The binder covers a patch of 50S ribosomal protein L7ae from Eubacteriales, where two helices and their neighboring loops present hydrophobic side chains bordered by lysines. The binder is a helical miniprotein of 64 residues.

Target sequence: MKVKLINDKFLSLLGLCQKAGKMISGSMQCESAVRSGKVHLLIISEEASEATIDEFTHLCTNRNIPLIITGDKDELGSAIGKHSRTLLAVSDPVFKKLLLKKYQEIQHGGDR

Starting binder: PSEEELMERLTEDELMRVLERVVERMRRKGITPDSEEGARRFYQFYMEEMREELERRRRRRRGR

Here is the predicted structure of the unmutated complex.
């Protein structure tokens, strides 16, 4: 099932988030940011290993940080003008709200 | 109007334009978002640009 139009808008929001300086990427950087309370939303590639997903799921659940699993690594990297990325951490509540709203619309339309 | 009220009244395309303008304003002013002041300035611009986008929509409807 393709949700390309919704994914395109979601990816564009990621790009704006990066341009606004409110995106953190990299496994160590994301972990440090989660633990220090800087992260409002964590995004993990669908291609991430189970170990990575488990680690960040526990970290985020313990801190009540929303977590989204979506997109392949190349899509996520390209959205922020970089090469492949496994993890993107959003450090701003406005972008958190907008990204979650868009993601929920994707799920409402195709994934309950 | 509150942030949530403004967000609900804007279309997706309008909101994307709002965010693009906010990002550009911050870049031109050299504002570092990684500070408490930077976060406040981002939110200030965000609210301002949403209000302006609604005003542009109202003018388009009247100007037709």
């Amino acid at each position: 099932m393709k949700v390309k139009l919704i994914n395109d808008k979601f990816l564009s929001l990621l790009g704006l988030c990066q341009k606004a300086g409110k995106m953190i990427s990299g496994s160590m950087q994301c972990e440090s940011a989660v633990r220090s309370g800087k992260v409002h939303l964590l995004i993990i590639s669908e291609e991430a290993s189970e170990a990575t997903i488990d680690e960040f799921t526990h970290l985020c659940t313990n801190r009540n940080i929303p977590l989204i699993i979506t997109g392949d690594k190349d899509e996520l990297g390209s959205a922020i003008g970089k090469h492949s990325r496994t993890l993107l951490a959003v450090s701003d509540p406005v972008f958190k709200k907008l990204l979650l709203k868009k993601y929920q619309e994707i799920q409402h339309g195709g994934d309950r | 109007p509150s942030e949530e009220e403004l967000m609900e009244r804007l279309t997706e395309d309008e909101l994307m334009r709002v965010l693009e303008r906010v990002v550009e304003r911050m870049r031109r002013k050299g504002i570092t978002p990684d500070s408490e002041e930077g976060a406040r300035r981002f939110y200030q611009f965000y609210m301002e640009e949403m209000r302006e986008e609604l005003e542009r929509r109202r003018r388009r409807r009247r100007g037709r």

All structures and outcomes here are model predictions, and none has been checked by experiment. Each round edits the binder and compares the result with the baseline, the best design so far.

## Round 1: Position 23

Briefly: phenylalanine in place of Val23, and binding?

Prediction: Impairs it. Val23, in the binder's second helix, rests against target Lys19 and Ala20. Phenylalanine meets target Val94 and Phe95 instead, and the binder sits differently, which suggests the ring is too bulky for the original site.

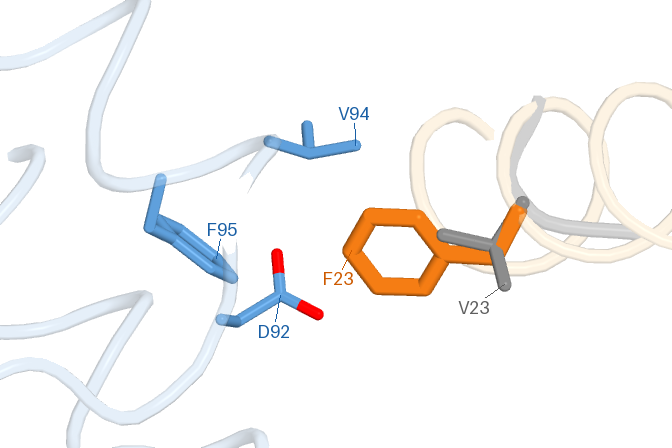
Phenylalanine (orange) in place of Val23 (gray, overlaid on the new pose), with target Asp92, Val94 and Phe95 (blue). Throughout, dashed lines are the polar contacts of just the one model drawn; the discussion ignores those that don't recur across predictions.

## Round 2: Position 12

Could you tell me whether lysine in place of Glu12 is likely to hurt the interaction?

Prediction: Yes, it likely hurts it badly. Glu12, in the second helix, forms a salt bridge with target Lys102, though it also lies near target Glu105. With lysine, the model finds no reliable placement for the binder. Repulsion from the target's lysines is a plausible cause.

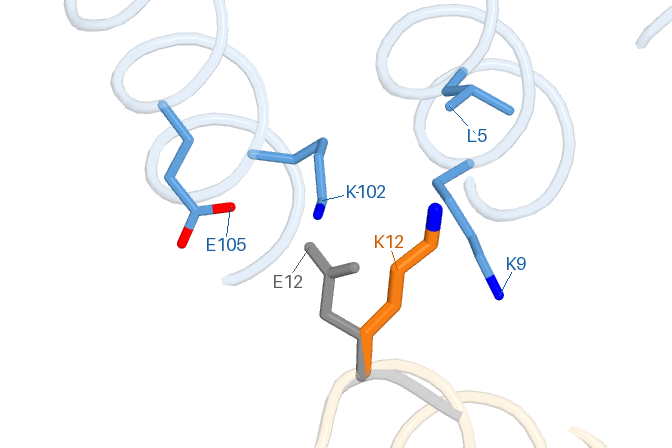
Lysine in place of Glu12, overlaid on the baseline pose near target Lys9, Lys102 and Glu105.

## Round 3: Position 12 again

Does arginine in place of Glu12 improve binding?

Prediction: No, it makes binding much worse. Arginine spreads its positive charge more widely than lysine, but it likewise cannot form the salt bridge to target Lys102. The binder's placement is again uncertain.

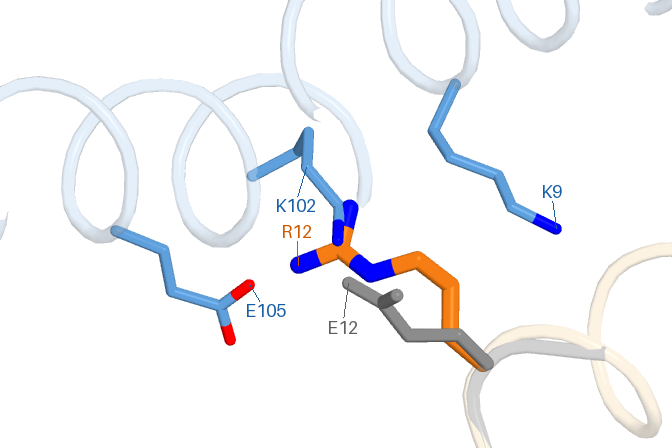
Arginine in place of Glu12, overlaid on the baseline pose near target Lys9, Lys102 and Glu105.

## Round 4: Positions 8 and 42

Would a variant with arginine in place of Glu8 and leucine in place of Phe42 outcompete the baseline?

Prediction: No, plausibly it would lose. Glu8, in the first helix, only grazes target Lys101, while Phe42, in the third, lies against target Lys22, Val94 and Phe95. No dependable pose emerges. Either the added positive charge or the missing ring could be responsible.

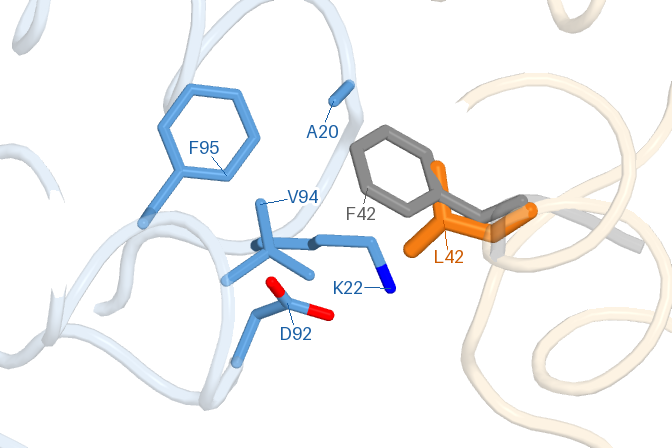
Leucine in place of Phe42, overlaid on the baseline pose near target Lys22, Val94 and Phe95.

## Round 5: Positions 12 and 42

Briefly: lysine in place of Glu12, tryptophan in place of Phe42, and binding?

Prediction: Impairs it severely. The model cannot settle on a pose. Lys12 already carries a large penalty alone, so this says little about how the bigger ring suits target Val94 and Phe95.

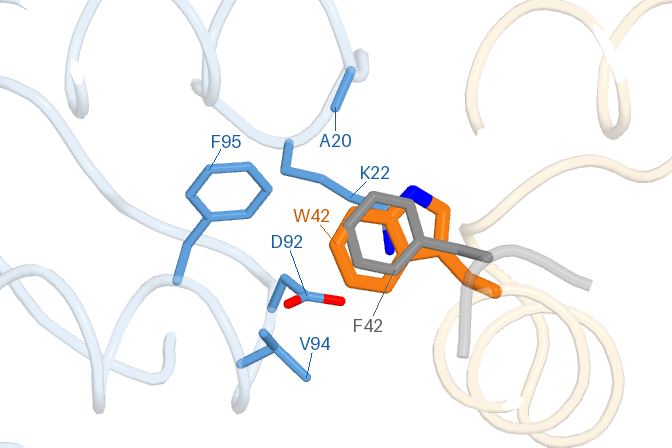
Tryptophan in place of Phe42, with target Lys22, Val94 and Phe95.

## Round 6: Position 23

Could you tell me whether alanine in place of Val23 is likely to hurt the interaction?

Prediction: Yes, it likely does. The binder's position becomes uncertain, perhaps because a lone methyl group cannot fill the space beside target Lys19 and Ala20. Since phenylalanine also loses, the site seems to prefer an intermediate size.

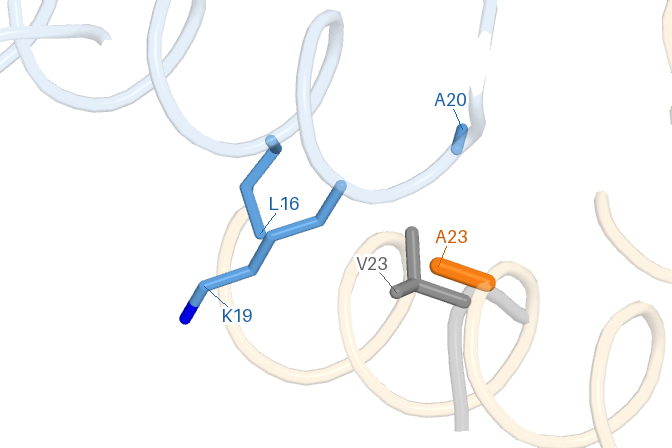
Alanine in place of Val23, with target Leu16, Lys19 and Ala20.

## Round 7: Positions 8 and 34

Do asparagine in place of Glu8 and lysine in place of Asp34 improve binding?

Prediction: Yes. Asp34, in a binder loop, has no lasting target contact, whereas Lys34 lies against target Gly21 and hydrogen-bonds to the backbone of target Met23. Asn8 brushes target Lys97 instead of Lys101.

Elsewhere, binder Glu12 gains contact with target Leu98 and a salt bridge to target Lys101. Binder Leu19 trades target Leu98 for Val94, and binder Pro33 leaves target Gly21. The new hydrogen bond may anchor the loop, though neither edit is tested alone. Both enter the baseline.

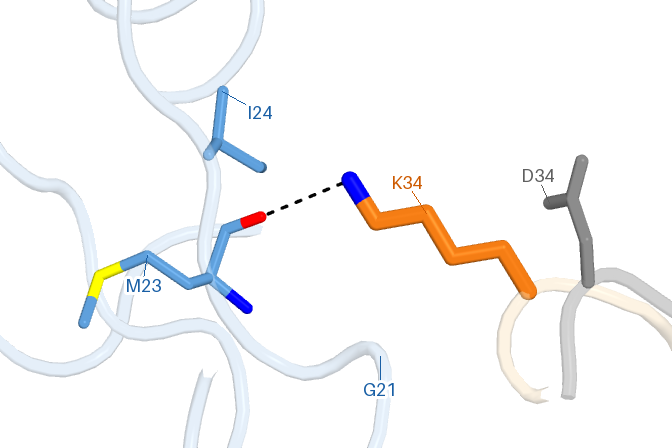
Lysine in place of Asp34, with the old binder overlaid on the new pose, near target Gly21, Met23 and Ile24.

## Round 8: Positions 16 and 20

Would a variant with isoleucine in place of Met16 and glutamine in place of Glu20 outcompete the baseline?

Prediction: Yes, plausibly by a wide margin. Both sit in the second helix. Met16 touches target Leu13, while Ile16 meets target Leu98. Gln20 keeps glutamate's contact with target Leu16, and binder Glu12 loses its bridge to target Lys101. A branched hydrophobe may fit more snugly, and a neutral amide may better suit a leucine neighbor, but the effects cannot be separated. Both edits are kept.

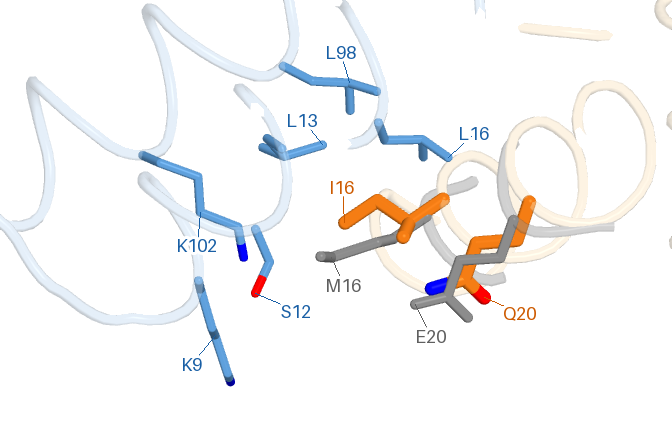
Isoleucine in place of Met16 and glutamine in place of Glu20, with target Leu13, Leu16 and Leu98.

## Round 9: Positions 8 and 15

Briefly: serine in place of Asn8, tryptophan in place of Leu15, and binding?

Prediction: Impairs it greatly. Ser8 gives up a faint contact with target Lys97. In the second helix, Leu15 touches target Leu98, and Trp15 reaches both that residue and target Lys97. The ring may be awkwardly large, but the contacts do not explain the drop.

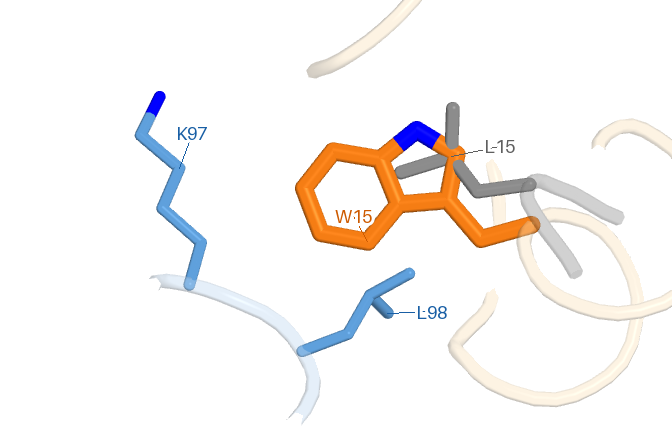
Tryptophan in place of Leu15, with target Lys97 and Leu98.

## Round 10: Positions 23 and 34

Could you tell me whether aspartate in place of Val23, with leucine in place of Lys34, is likely to hurt the interaction?

Prediction: Yes, considerably. No trustworthy pose remains. Aspartate brings a charge to valine's largely nonpolar site among target Leu16, Lys19 and Ala20, and leucine's side chain cannot hydrogen-bond to target Met23. Either change could be costly.

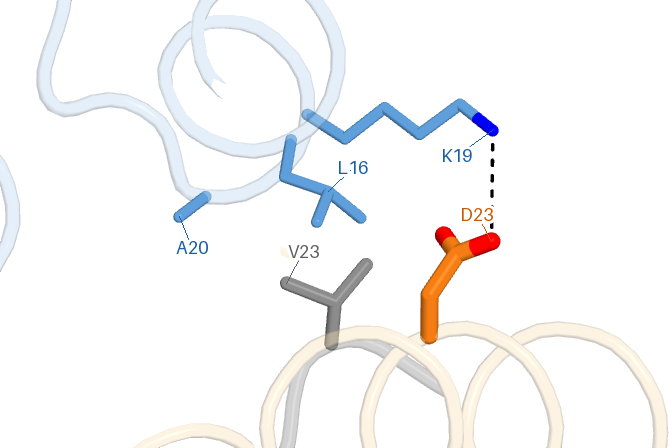
Aspartate in place of Val23, with target Leu16, Lys19 and Ala20.

## Round 11: Positions 20 and 42

Do leucine in place of Gln20 and isoleucine in place of Phe42 improve binding?

Prediction: No, they make it much worse. In the baseline, Gln20 meets target Leu16, and Phe42 nestles among target Ala20, Lys22 and Phe95. The variant has no clear placement. Isoleucine may be a poor substitute for a flat ring, though Leu20 could also contribute.

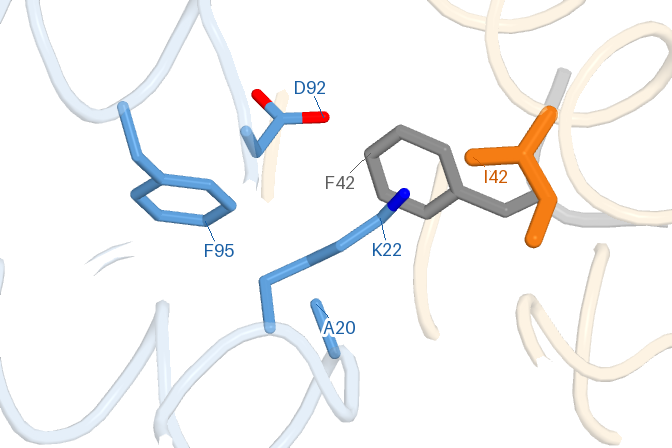
Isoleucine in place of Phe42, with target Ala20, Lys22, Asp92 and Phe95.

## Round 12: Positions 11 and 12

Would a variant with asparagine in place of Thr11 and aspartate in place of Glu12 outcompete the baseline?

Prediction: Plausibly not; they look evenly matched. Loop position 11 makes no stable target contact either way. Asp12 still touches target Leu98 and Lys101, and its salt bridge moves from target Lys102 to Lys101, apparently an even trade. The baseline stands.

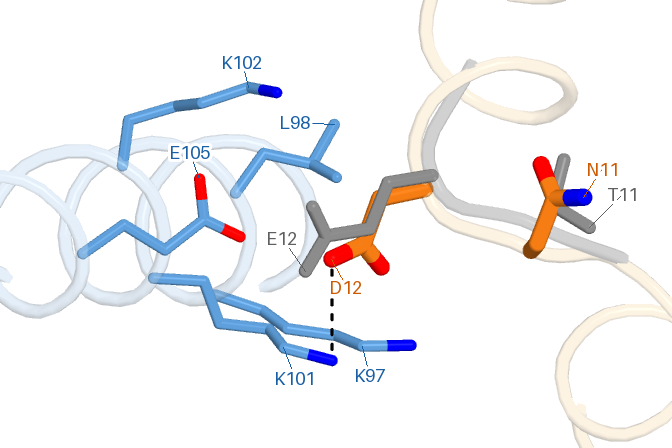
Aspartate in place of Glu12 and asparagine in place of Thr11, with target Leu98, Lys101 and Lys102.

## Round 13: Position 46

Briefly: lysine in place of Tyr46, and binding?

Prediction: Improves it. Tyr46, in the third helix, leans on target Val94. Lysine keeps that contact and adds a salt bridge to target Asp92, so it probably suits both the nonpolar and the acidic neighbor. Binder Met7 also gains contact with target Pro93 and a backbone hydrogen bond to target Lys97, although binder Glu3 now approaches the like charge of target Asp92. Lys46 joins the baseline.

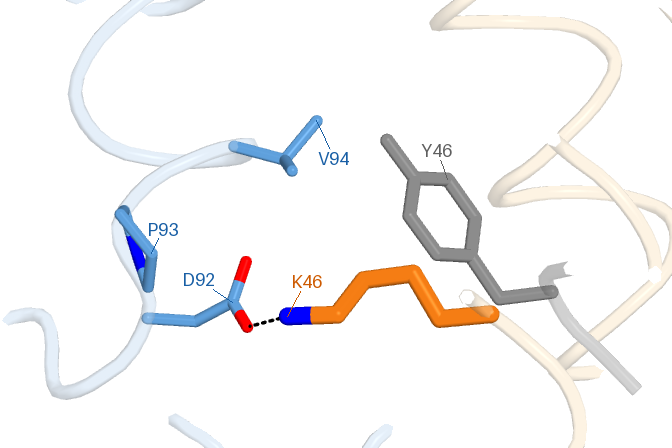
Lysine in place of Tyr46, with target Asp92, Pro93 and Val94.

## Round 14: Positions 15 and 19

Could you tell me whether alanines in place of Leu15 and Leu19 are likely to hurt the interaction?

Prediction: Yes, they likely do. Together these second-helix leucines cover target Val94, Phe95, Lys97 and Leu98. Ala15 retains only target Leu98, Ala19 only target Phe95, and binder Glu12 loses touch with target Leu98. Less buried hydrophobic surface is the likely cost.

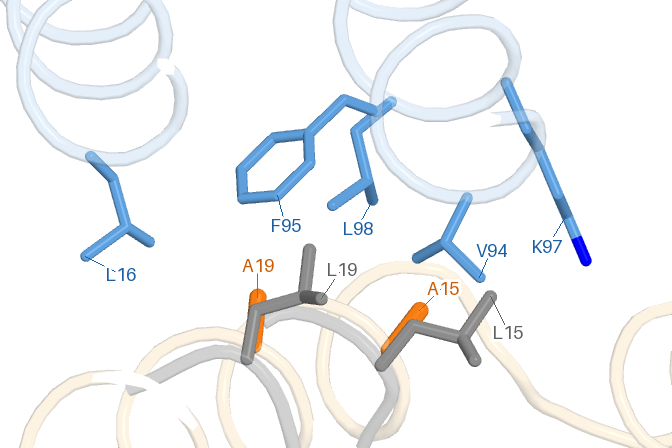
Alanines in place of Leu15 and Leu19, with target Val94, Phe95, Lys97 and Leu98.

## Round 15: Positions 3 and 12

Do glutamine in place of Glu3 and leucine in place of Glu12 improve binding?

Prediction: No, they are roughly neutral. Gln3, in the first helix, skims target Asp92, Pro93 and Val94. Leu12 gives up the salt bridge to target Lys101 but lies along target Lys97, Leu98 and Lys101. New packing and relief from the like charges of target Asp92 and Glu105 may offset the lost bridge. Neither edit is kept.

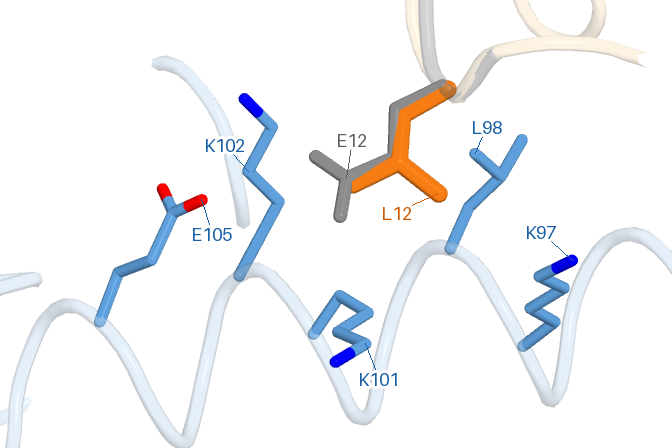
Leucine in place of Glu12, with target Lys97, Leu98, Lys101 and Glu105.

## Round 16: Positions 34 and 42

Would a variant with proline in place of Lys34 and leucine in place of Phe42 outcompete the baseline?

Prediction: No, plausibly it would lose heavily. The model cannot place it with confidence. Proline stiffens the loop and cannot donate a hydrogen bond to target Met23, while leucine removes the ring set among target Ala20, Lys22, Asp92 and Phe95. Either could explain the loss.

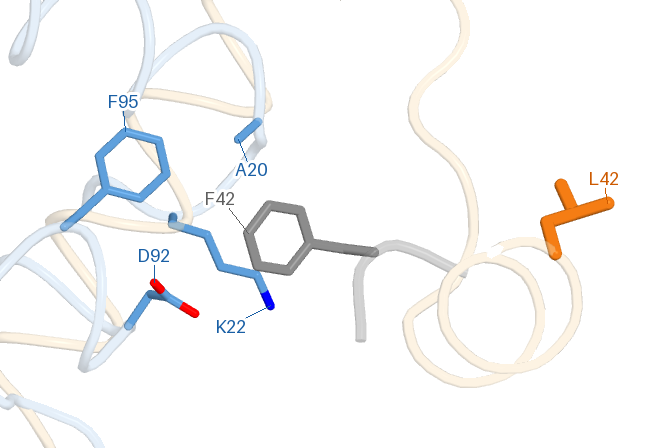
Leucine in place of Phe42, overlaid on the baseline pose near target Ala20, Lys22, Asp92 and Phe95.

## Round 17: Position 3

Briefly: leucine in place of Glu3, and binding?

Prediction: Essentially no effect. Leucine removes the like charge near target Asp92 but only brushes target Pro93 and Val94, and binder Pro33 loses contact with target Lys19. Position 3 seems too peripheral to matter much, and Glu3 stays.

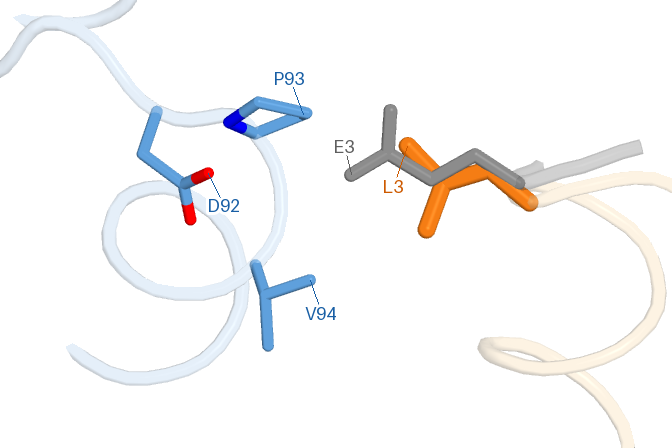
Leucine in place of Glu3, with target Asp92, Pro93 and Val94.

## What the target wants

The best design is the baseline from round 13, carrying Asn8, Ile16, Gln20, Lys34 and Lys46. It has a confidently modelled interface and is predicted to bind far better than the starting binder.

Final binder: PSEEELMNRLTEDELIRVLQRVVERMRRKGITPKSEEGARRFYQFKMEEMREELERRRRRRRGR

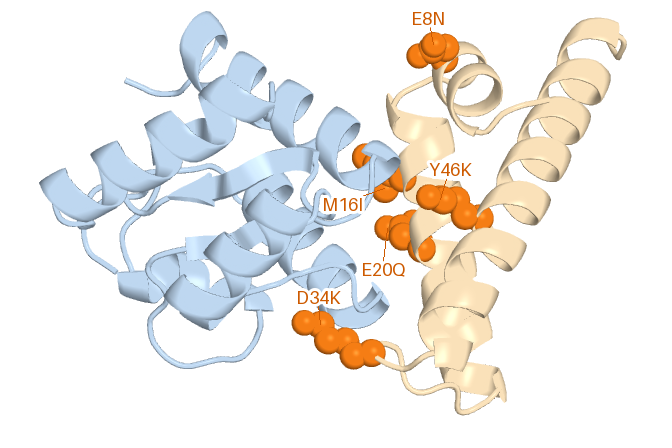
The final complex, with the target pale blue, the binder pale orange and side chains that differ from the start as orange spheres.

The predictions favor a hydrophobic center, with binder Leu15, Ile16 and Leu19 covering target Val94, Phe95 and Leu98, and neutral Gln20 alongside. They favor valine's size at binder position 23, against target Leu16, Lys19 and Ala20. Phe42 also looks worth keeping, though it is only ever replaced alongside another edit.

Around that center, they favor binder Lys46 paired with target Asp92, and binder Lys34 hydrogen-bonded to the backbone of target Met23. Binder position 12 appears to accept an acid or leucine, and position 3 looks tolerant.

They disfavor positive charge at binder position 12, a much larger or smaller side chain at 23, and trimming both 15 and 19 to alanine. On evidence from paired edits only, they also caution against tryptophan at 15, aspartate at 23, and leucine or proline at 34.